# Varying an antibody against ASC-1, swap by swap

An aspartate sits on a loop of the ASC-1 transcription coactivator, with an arginine and a second aspartate just before it and a glutamine close behind. Our binder, an antibody Fv, is modelled against this polar patch. Every structure here is a prediction, and every change in binding is computed from those structures rather than measured.

Target: MTIHEIKLDRKWFDRVANGTKRVEIRRADRDYQIGDQLVMREYEITILADRYTEREVTVDVTHVLYNVPGLSADYVALSISNPRVDEPGESATTEGDSQ

Starting design: VH: QVQLVQSGAEVKKPGASVKVSCKAFGYTFTKHNIHWVRQAPGQGLEWVGWIFPIAGVTNYAQKFQGRVTMTRDTSISTAYMELSRLRSDDTAVYYCARRSNSYTALAIWGQGTMVTVSS VL: DIQMTQSPSSVSASVGDRVTIACRASESITSFLNWYQQRPGKAPQLLIYAASTLQSGVPSRFSGSGSGTDFTLTINSLQPEDFATYYCQQSLHTPWTFGGGTKLEIK

The two are predicted to dock like this:
Amino acid sequence: MTIHEIKLDRKWFDRVANGTKRVEIRRADRDYQIGDQLVMREYEITILADRYTEREVTVDVTHVLYNVPGLSADYVALSISNPRVDEPGESATTEGDSQ
Amino acid sequence: QVQLVQSGAEVKKPGASVKVSCKAFGYTFTKHNIHWVRQAPGQGLEWVGWIFPIAGVTNYAQKFQGRVTMTRDTSISTAYMELSRLRSDDTAVYYCARRSNSYTALAIWGQGTMVTVSS
Amino acid sequence: DIQMTQSPSSVSASVGDRVTIACRASESITSFLNWYQQRPGKAPQLLIYAASTLQSGVPSRFSGSGSGTDFTLTINSLQPEDFATYYCQQSLHTPWTFGGGTKLEIK
Repeated sequence: MTIHEIKLDRKWFDRVANGTKRVEIRRADRDYQIGDQLVMREYEITILADRYTEREVTVDVTHVLYNVPGLSADYVALSISNPRVDEPGESATTEGDSQ
Repeated sequence: QVQLVQSGAEVKKPGASVKVSCKAFGYTFTKHNIHWVRQAPGQGLEWVGWIFPIAGVTNYAQKFQGRVTMTRDTSISTAYMELSRLRSDDTAVYYCARRSNSYTALAIWGQGTMVTVSS
Repeated sequence: DIQMTQSPSSVSASVGDRVTIACRASESITSFLNWYQQRPGKAPQLLIYAASTLQSGVPSRFSGSGSGTDFTLTINSLQPEDFATYYCQQSLHTPWTFGGGTKLEIK
């Protein structure tokens, strides 16, 4: 199982975290497989700068979908489930240099 | 056990095309990308691209765009790589490979197919 | 594209020596760095993945370290069967790219 770190736009974070957003659309530039995980780091775009907000949610990839009507050929739809937000008060001092 | 078995060696003239096959055993062929990697004699490894077999979607290194075509036949669990307008510097061993279940790393390799392009 | 630069291109060493091979990425790949061993006439074999995790069956004398852009492969107590060429490779983004290789010759 591979852990893919990816950006998650702040406007979607709560919906992923509470399980209502169950599909992630991304460029097909990584070798995604069922059973991989996404560590989705909340990211915001402001007029002045783009930055990470320190919030993360981890999800499981349950399906990988390519090349269907309405999806650009360069993109993949990942079915996601089992969202896990960092535990309250947990330090990220050992969050891995494993990807 | 997971295994990739490739077609035999090929000798081609410049300007021709070659099609190498890679038959998969021991896993659900449609669930994993098949990668192609080549190695010219005495040289390093060079990623050519991948195909996702269920959809037939491909990703090619820019160097090969317009000359490489990757296809598959899911009924026989076989991937193909075709390289056209061959040049002498396309002489190489061509490998198919698949990632492990554990990580995005090529843990399963075919035995390689030597393609020789000579006039 | 992410360019991988590997050094040295070759090294000659004796059985029992400690050998270190360097790999540098042109941009951060976090820990998406794999190492392969290739013996003459054979397909490459996965040695280390995720920068530091040994593939099943790989002897503990092999180790990998690094993150971001700078990575090393270390062989402690070199053995005759370690005579091979070693490649680093990034798997973060396509196109997947390999280092130029390090040929290890054992005397």

Numbering runs sequentially along each chain and follows no antibody scheme. Binder residues always carry VH or VL, and the rest belong to the target.

That central aspartate is Asp31. At the start, it hydrogen-bonds with VH Asn33, VH His35 and, through its backbone, VH Arg99, while VH Trp50 and VL Trp96 rest against it. Around it, CDR-H2 reaches Tyr66, CDR-H3 meets Met1 and Thr2, and CDR-L3 lies along Asp29. Each round alters the working design, meaning the best one so far.

## Round 1: valine in place of VH Phe52, serine in place of VH Tyr103, glutamine in place of VL His93

VH Phe52 lies against Val64 and Tyr66, VH Tyr103 leans on Thr2, and VL His93 hydrogen-bonds to Asp29. Is this variant at least as good as the starting design?

Result: Yes, and it is predicted to surpass it by far. It becomes the working design.

VH Val52 keeps the Tyr66 contact, the VH Ser103 backbone bonds to Thr2, and VL Gln93 only grazes Asp29. The VH Ala55 backbone gains a bond to Asn67, though some contacts elsewhere fade. Smaller side chains may let the VH loops settle better, but no swap is isolated here.

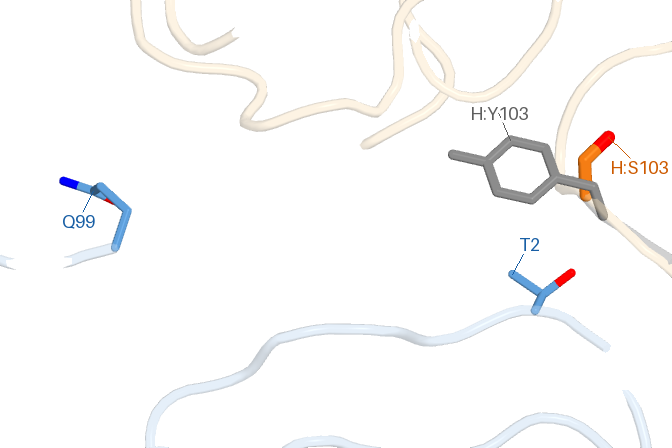
Serine in place of VH Tyr103 near target Thr2 and Gln99, with the old side chain gray, the new one orange and target residues blue. Here and below, any dashes link polar atoms that lie close in one sampled model; the text counts only contacts that most of the models share.

## Round 2: methionine in place of VH Asn59, histidine in place of VL Gln93, arginine in place of VL Trp96

VH Asn59 bonds to the Ala28 backbone, VL Gln93 grazes Asp29, and VL Trp96 rests on Asp31. In which direction do these swaps push binding?

Result: Downward, in the prediction. The working design stays.

VL His93 and VL Arg96 both bond to Asp29, but VL Thr94 loses its backbone pairing with it, and VH Met59 gives up the Ala28 bond. Those losses may outweigh the gains.

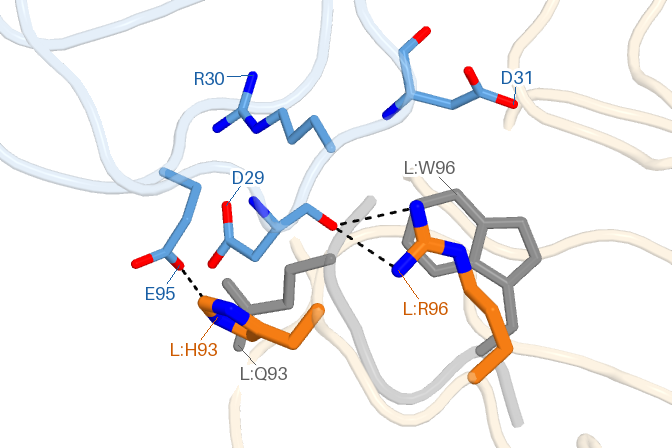
Arginine in place of VL Trp96 and histidine in place of VL Gln93, near Asp29, Arg30 and Asp31.

## Round 3: glutamine in place of VH Ala55

VH Ala55 touches Tyr66, and its backbone bonds to Asn67. Does glutamine improve the fit?

Result: No, predicted binding is about the same, and alanine stays.

VH Gln55 still touches Tyr66 and bonds to its backbone, but the Asn67 bond goes, which looks like an even trade.

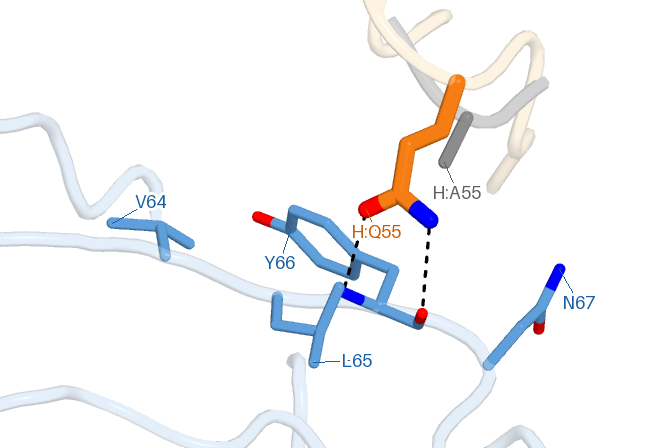
Glutamine in place of VH Ala55, beside Tyr66 and Asn67.

## Round 4: tyrosine in place of VH Asn33

VH Asn33 sits against Asp31 and hydrogen-bonds to it. What would you expect from tyrosine here?

Result: Expect much weaker binding. The swap is dropped.

The model cannot place this variant reliably. A bulky ring probably does not fit where the short amide meets Asp31.

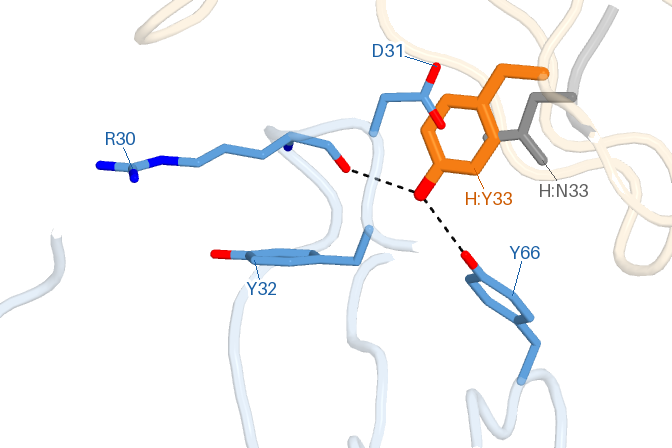
Tyrosine in place of VH Asn33, near Asp31 and Tyr66.

## Round 5: isoleucine in place of VH Val57, asparagine in place of VH Arg99, threonine in place of VH Asn101

VH Val57 touches Tyr66, and VH Asn101 bonds to Gln33. VH Arg99 bonds to Thr2 and the Asp31 backbone, lies along Gln33 and forms a salt bridge with Asp36. How does the variant compare with the working design?

Result: It is predicted to bind far more weakly and is set aside.

No dependable structure emerges. Asparagine lacks arginine's reach and charge, a plausible cause, though the other swaps may contribute.

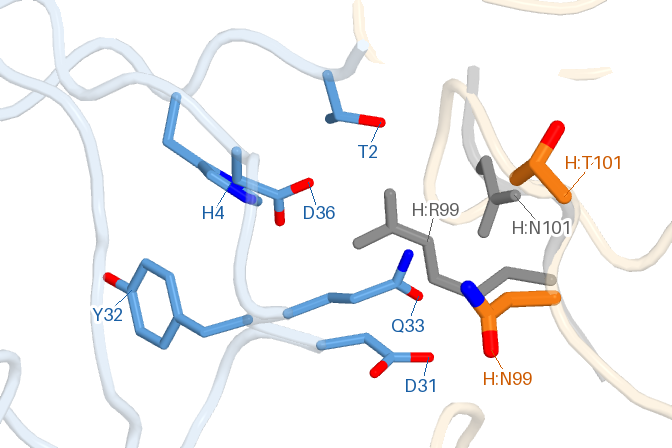
Asparagine in place of VH Arg99 and threonine in place of VH Asn101, overlaid on the earlier pose near Gln33 and Asp36.

## Round 6: methionine in place of VH Arg99, tryptophan in place of VH Ser102, tyrosine in place of VH Ser103

VH Arg99 pairs with Asp36, VH Ser102 brushes Met1 and Thr2, and the VH Ser103 backbone bonds to Thr2. What do these swaps do to binding?

Result: They sharply weaken predicted binding, and none is kept.

The new contacts are uncertain. Methionine is long but cannot form a salt bridge, and the added rings may crowd the target's N-terminus.

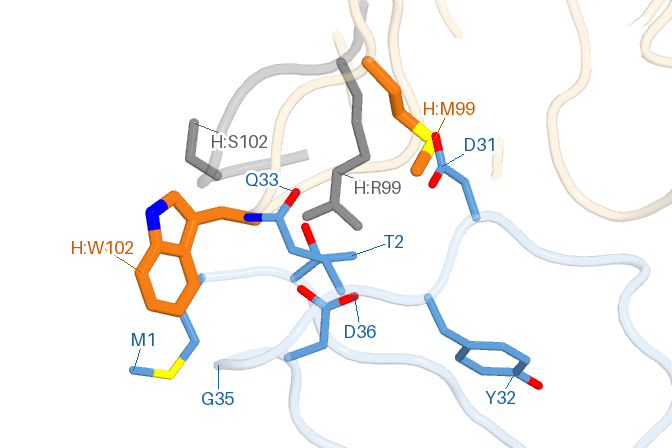
Methionine in place of VH Arg99 and tryptophan in place of VH Ser102, overlaid on the earlier pose near Met1, Thr2 and Asp36.

## Round 7: glutamine in place of VH Asn33, aspartate in place of VL Ser28, arginine in place of VL Phe32

VH Asn33 bonds to Asp31, VL Ser28 has no lasting target contact, and VL Phe32 leans on His4. Does this variant at least match the working design?

Result: No, it is predicted to fall far short and is discarded.

Its placement is unresolved. Glutamine's extra carbon may push the amide out of position at Asp31, although the new VL charges could also matter.

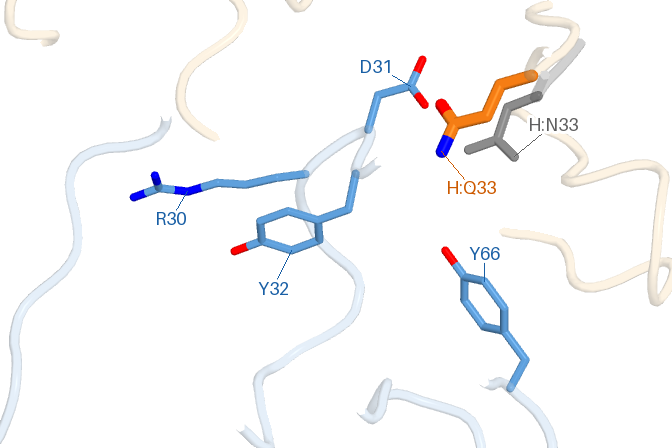
Glutamine in place of VH Asn33, overlaid on the earlier pose near Asp31.

## Round 8: glutamate in place of VH Arg99, aspartate in place of both VH Ser100 and VH Ser103

VH Arg99 bridges to Asp36, VH Ser100 skims Gln33, and VH Ser103 bonds to Thr2. Which way does binding move?

Result: Steeply downward, by the model's estimate. The working design stands.

There is no trustworthy pose, but repulsion is a likely reason, since the swaps bring acidic groups toward Asp31 and Asp36.

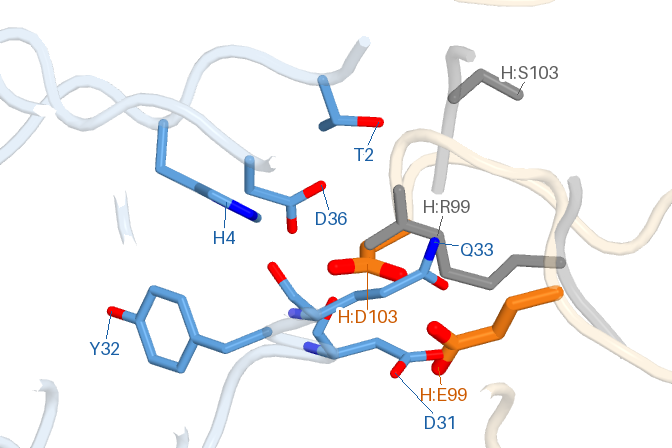
Glutamate in place of VH Arg99 and aspartate in place of VH Ser103, overlaid on the earlier pose near Thr2, Asp31 and Asp36.

## Round 9: leucine in place of VH Val52, asparagine in place of both VH Arg99 and VH Thr104

VH Val52 touches Tyr66, VH Arg99 links Thr2, Asp31 and Asp36, and VH Thr104 lightly meets Thr2, His4 and Asp31. Do the surfaces now fit better?

Result: No, computed binding worsens greatly, so the swaps are dropped.

The model finds no convincing arrangement. Losing the arginine is again a suspect, though it is not the only change.

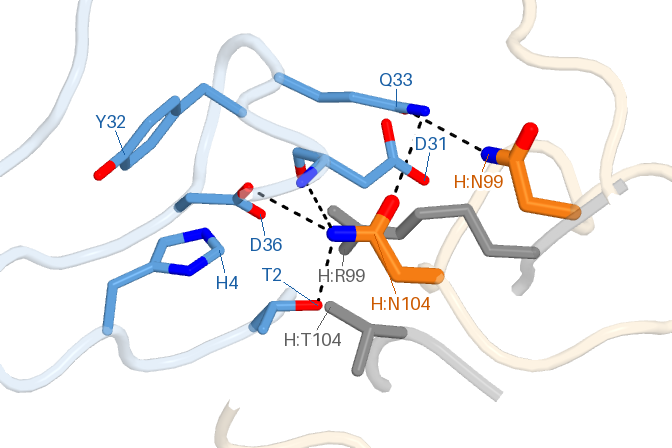
Asparagine in place of VH Arg99 and VH Thr104, near Thr2, Asp31 and Asp36.

## Round 10: histidine in place of VL Gln93

VL Gln93 makes only glancing contact with Asp29. What should we expect from histidine alone?

Result: Expect stronger binding, probably. This becomes the working design.

VL His93 settles against Asp29, and that closer fit may explain the gain. It also suggests that round 2 suffers from its other swaps, and that round 1 owes its gain to the VH pair.

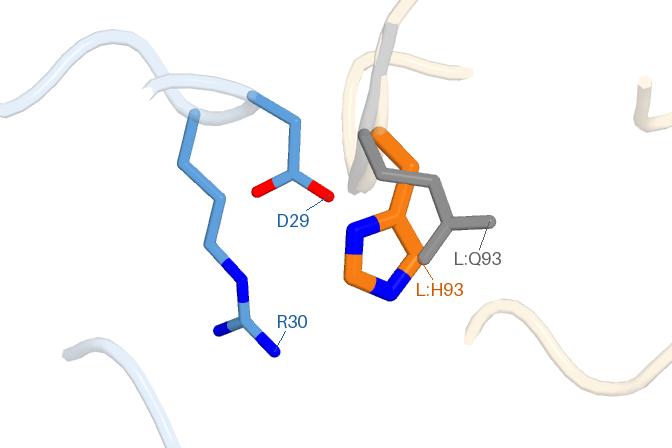
Histidine in place of VL Gln93, beside Asp29 and Arg30.

## Round 11: threonine in place of VH Asn101, asparagine in place of VL Phe32, glutamine in place of VL His93

VH Asn101 bonds to Gln33, VL Phe32 touches His4, and VL His93 rests on Asp29. How does this variant bind by comparison?

Result: It is predicted to bind much like the working design, which stays.

The Gln33 bond and His4 contact go, while VL Gln93 stays against Asp29. New backbone bonds, from VH Thr101 to Thr2 and from VL Leu92 to Arg30, may compensate.

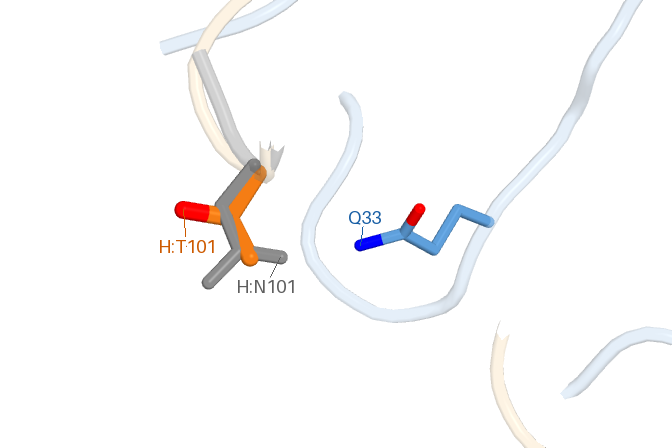
Threonine in place of VH Asn101, beside Gln33.

## Round 12: aspartate in place of VH Val57, tyrosine in place of both VL Leu92 and VL His93

VH Val57 touches Tyr66, VL Leu92 skims Asp29 and Arg30, and VL His93 rests on Asp29. What happens to binding?

Result: Modelled binding weakens severely, and the variant is dropped.

With no reliable structure, the cause is a guess. Aspartate may be a poor neighbor for the Tyr66 ring, or the tyrosines may overfill CDR-L3.

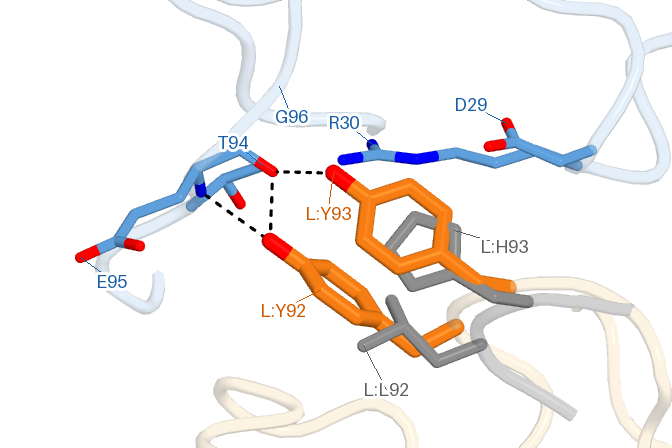
Tyrosine in place of VL Leu92 and VL His93, near Asp29 and Arg30.

## Round 13: tyrosine in place of both VH Trp50 and VH Ser103, asparagine in place of VH Ser102

VH Trp50 covers Arg30 and Asp31, VH Ser102 brushes Met1 and Thr2, and VH Ser103 bonds to Thr2. Does the variant clear the bar set by the working design?

Result: No, its predicted binding falls far below it, and nothing carries forward.

The pose is uncertain. Tyrosine may cover the Asp31 loop less well than tryptophan's broader ring, and extra bulk in CDR-H3 could add to the cost.

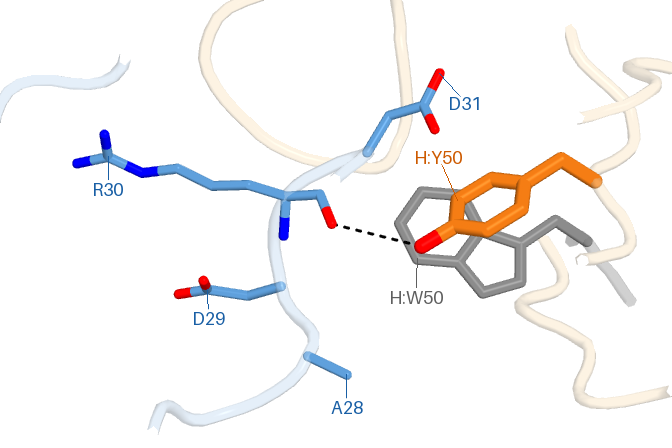
Tyrosine in place of VH Trp50, near Asp29, Arg30 and Asp31.

## Round 14: glycine in place of VH Ser100, phenylalanine in place of VH Asn101, isoleucine in place of VL Leu92

VH Ser100 grazes Gln33, VH Asn101 bonds to it, and VL Leu92 skims Asp29 and Arg30. Where do these swaps push binding?

Result: Downward, the model predicts. The working design holds.

VH Phe101 gains packing and a backbone bond with Met1, as VL Ile92 does with Arg30. However, the Gln33 bond goes and VL Trp96 leaves Arg30. Round 11 tolerates both losses, so the contacts do not explain this drop well.

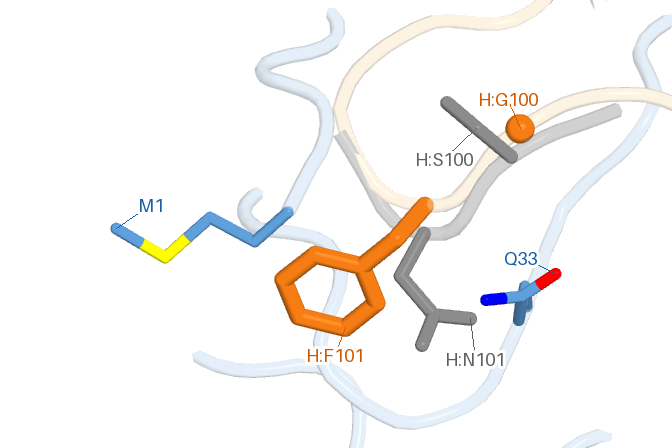
Phenylalanine in place of VH Asn101 and glycine in place of VH Ser100, near Met1 and Gln33.

## Round 15: arginine in place of VH His35, histidine in place of VH Asn59, lysine in place of VH Arg99

VH His35 bonds to Asp31, VH Asn59 now only brushes Ala28 and Asp29, and VH Arg99 links Thr2, Asp31 and Asp36. Does complementarity improve?

Result: No, predicted binding is far worse, and the swaps are discarded.

The complex cannot be modelled with confidence. Lysine keeps the charge but lacks arginine's flat, branched hydrogen-bonding tip, and VH Arg35 may be too long for its space.

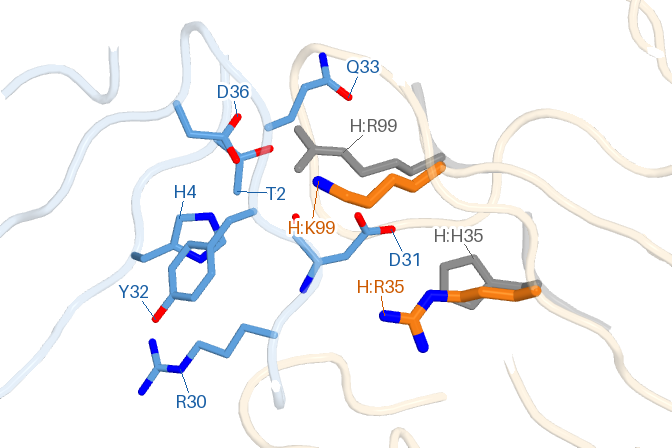
Lysine in place of VH Arg99 and arginine in place of VH His35, overlaid on the earlier pose near Asp31 and Asp36.

## Round 16: asparagine in place of both VH His32 and VH Ser103, histidine in place of VH Asn33

VH His32 bonds to Gln33, VH Asn33 to Asp31, and VH Ser103 to Thr2. What would you expect against the target?

Result: Expect far weaker binding. The working design is unchanged.

Both new asparagines preserve the old bonds. VH His33 still touches Asp31 but bonds to Tyr66 instead, making the lost Asp31 bond the likeliest cause.

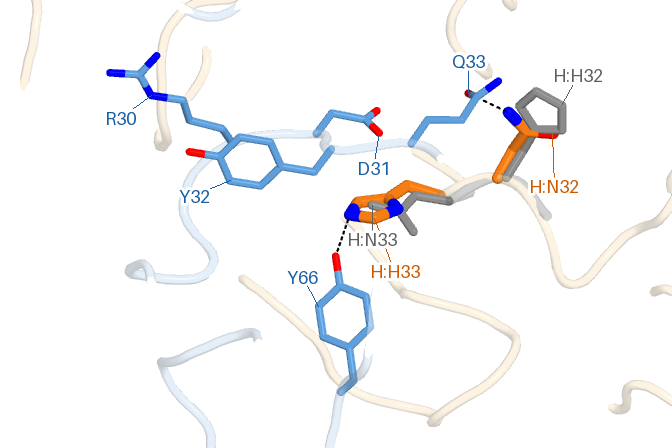
Histidine in place of VH Asn33 and asparagine in place of VH His32, near Asp31, Gln33 and Tyr66.

## Round 17: glutamine in place of VH Ala55

VH Ala55 still touches Tyr66 and bonds to Asn67, but unlike in round 3, the working design carries VL His93. How does the glutamine variant compare?

Result: It is predicted to bind more weakly, so alanine remains.

VH Gln55 again trades the Asn67 bond for one to the Tyr66 backbone. Elsewhere, CDR-H3 gains contact with Thr2 and VL Trp96 leaves Arg30. These shifts do not clearly explain the different outcome.

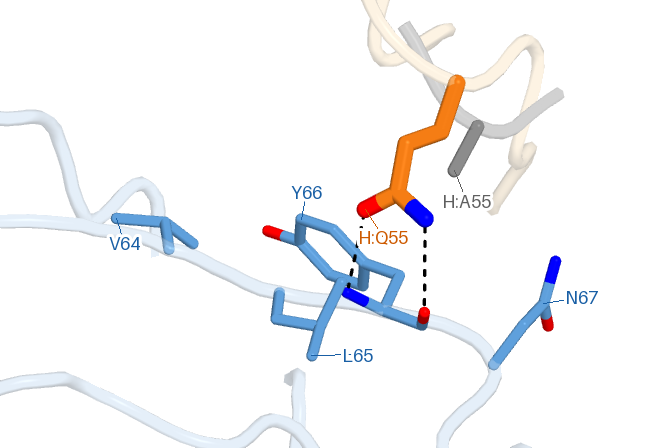
Glutamine in place of VH Ala55, near Val64, Tyr66 and Asn67.

## Round 18: asparagine in place of VL Phe32, glutamate in place of VL His93, histidine in place of VL Trp96

VL Phe32 touches His4, VL His93 rests on Asp29, and VL Trp96 lies against Arg30 and Asp31. What do these swaps do to binding?

Result: They strengthen predicted binding, and all are kept.

VL His96 bonds to the Asp29 backbone, while the backbones of VL Leu92 and VH Asn101 gain bonds to Arg30 and Thr2, respectively. VL Asn32 has no steady contact, and VL Glu93 sits against Asp29 despite their like charges. The added bonds may outweigh that repulsion, but no single swap can take the credit.

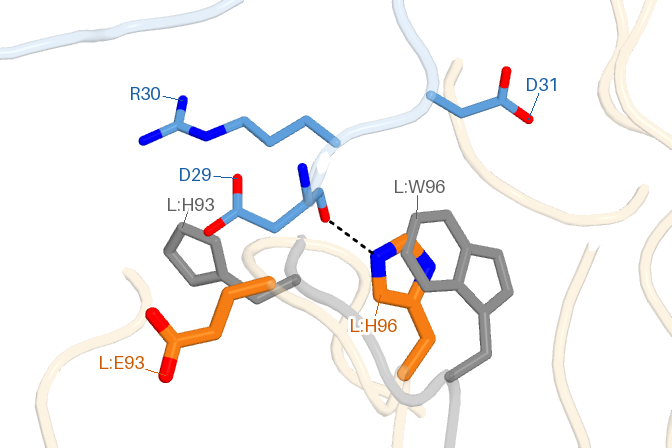
Histidine in place of VL Trp96 and glutamate in place of VL His93, near Asp29, Arg30 and Asp31.

## The resulting design

The round 18 variant is the best overall: VH: QVQLVQSGAEVKKPGASVKVSCKAFGYTFTKHNIHWVRQAPGQGLEWVGWIVPIAGVTNYAQKFQGRVTMTRDTSISTAYMELSRLRSDDTAVYYCARRSNSSTALAIWGQGTMVTVSS VL: DIQMTQSPSSVSASVGDRVTIACRASESITSNLNWYQQRPGKAPQLLIYAASTLQSGVPSRFSGSGSGTDFTLTINSLQPEDFATYYCQQSLETPHTFGGGTKLEIK

It differs from the start at VH Val52, VH Ser103, VL Asn32, VL Glu93 and VL His96. Its predicted binding is far better, and confidence in the modelled interface is moderate.

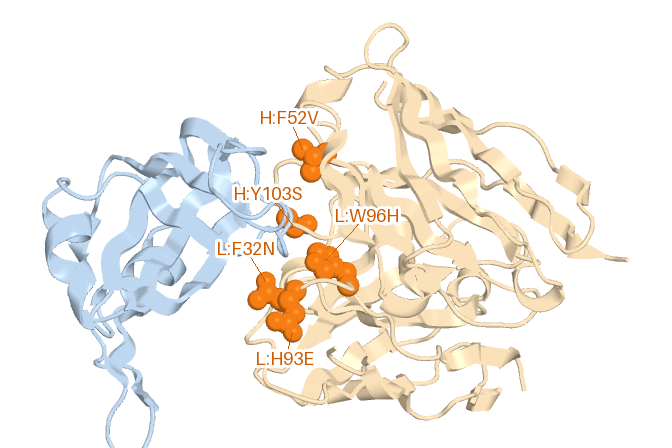
The whole final complex, with the target pale blue, the binder pale orange and side chains that differ from the start as orange spheres.

## What this target wants

The predictions favor a close, polar fit around Asp31, with hydrogen bonds from VH Asn33 and VH His35 and the broad ring of VH Trp50 alongside. They also favor VH Arg99, whose long, positive side chain ties Asp31 to Thr2 and Asp36. Every variant replacing one of these fares far worse, though only VH Asn33 is ever changed alone.

Around that core, the model prefers compact nonpolar side chains against Tyr66, at VH positions 52, 55 and 57. Small polar residues suit VH 101 to 103, where the backbone bonds to Thr2. CDR-L3 holds Asp29 and Arg30 largely through backbone bonds, and it accepts histidine at VL 93, or glutamate there alongside VL Asn32 and VL His96.

The predictions argue against enlarging VH Asn33, replacing VH Arg99 even with lysine, and combinations that load CDR-H3 with acidic or bulky aromatic side chains.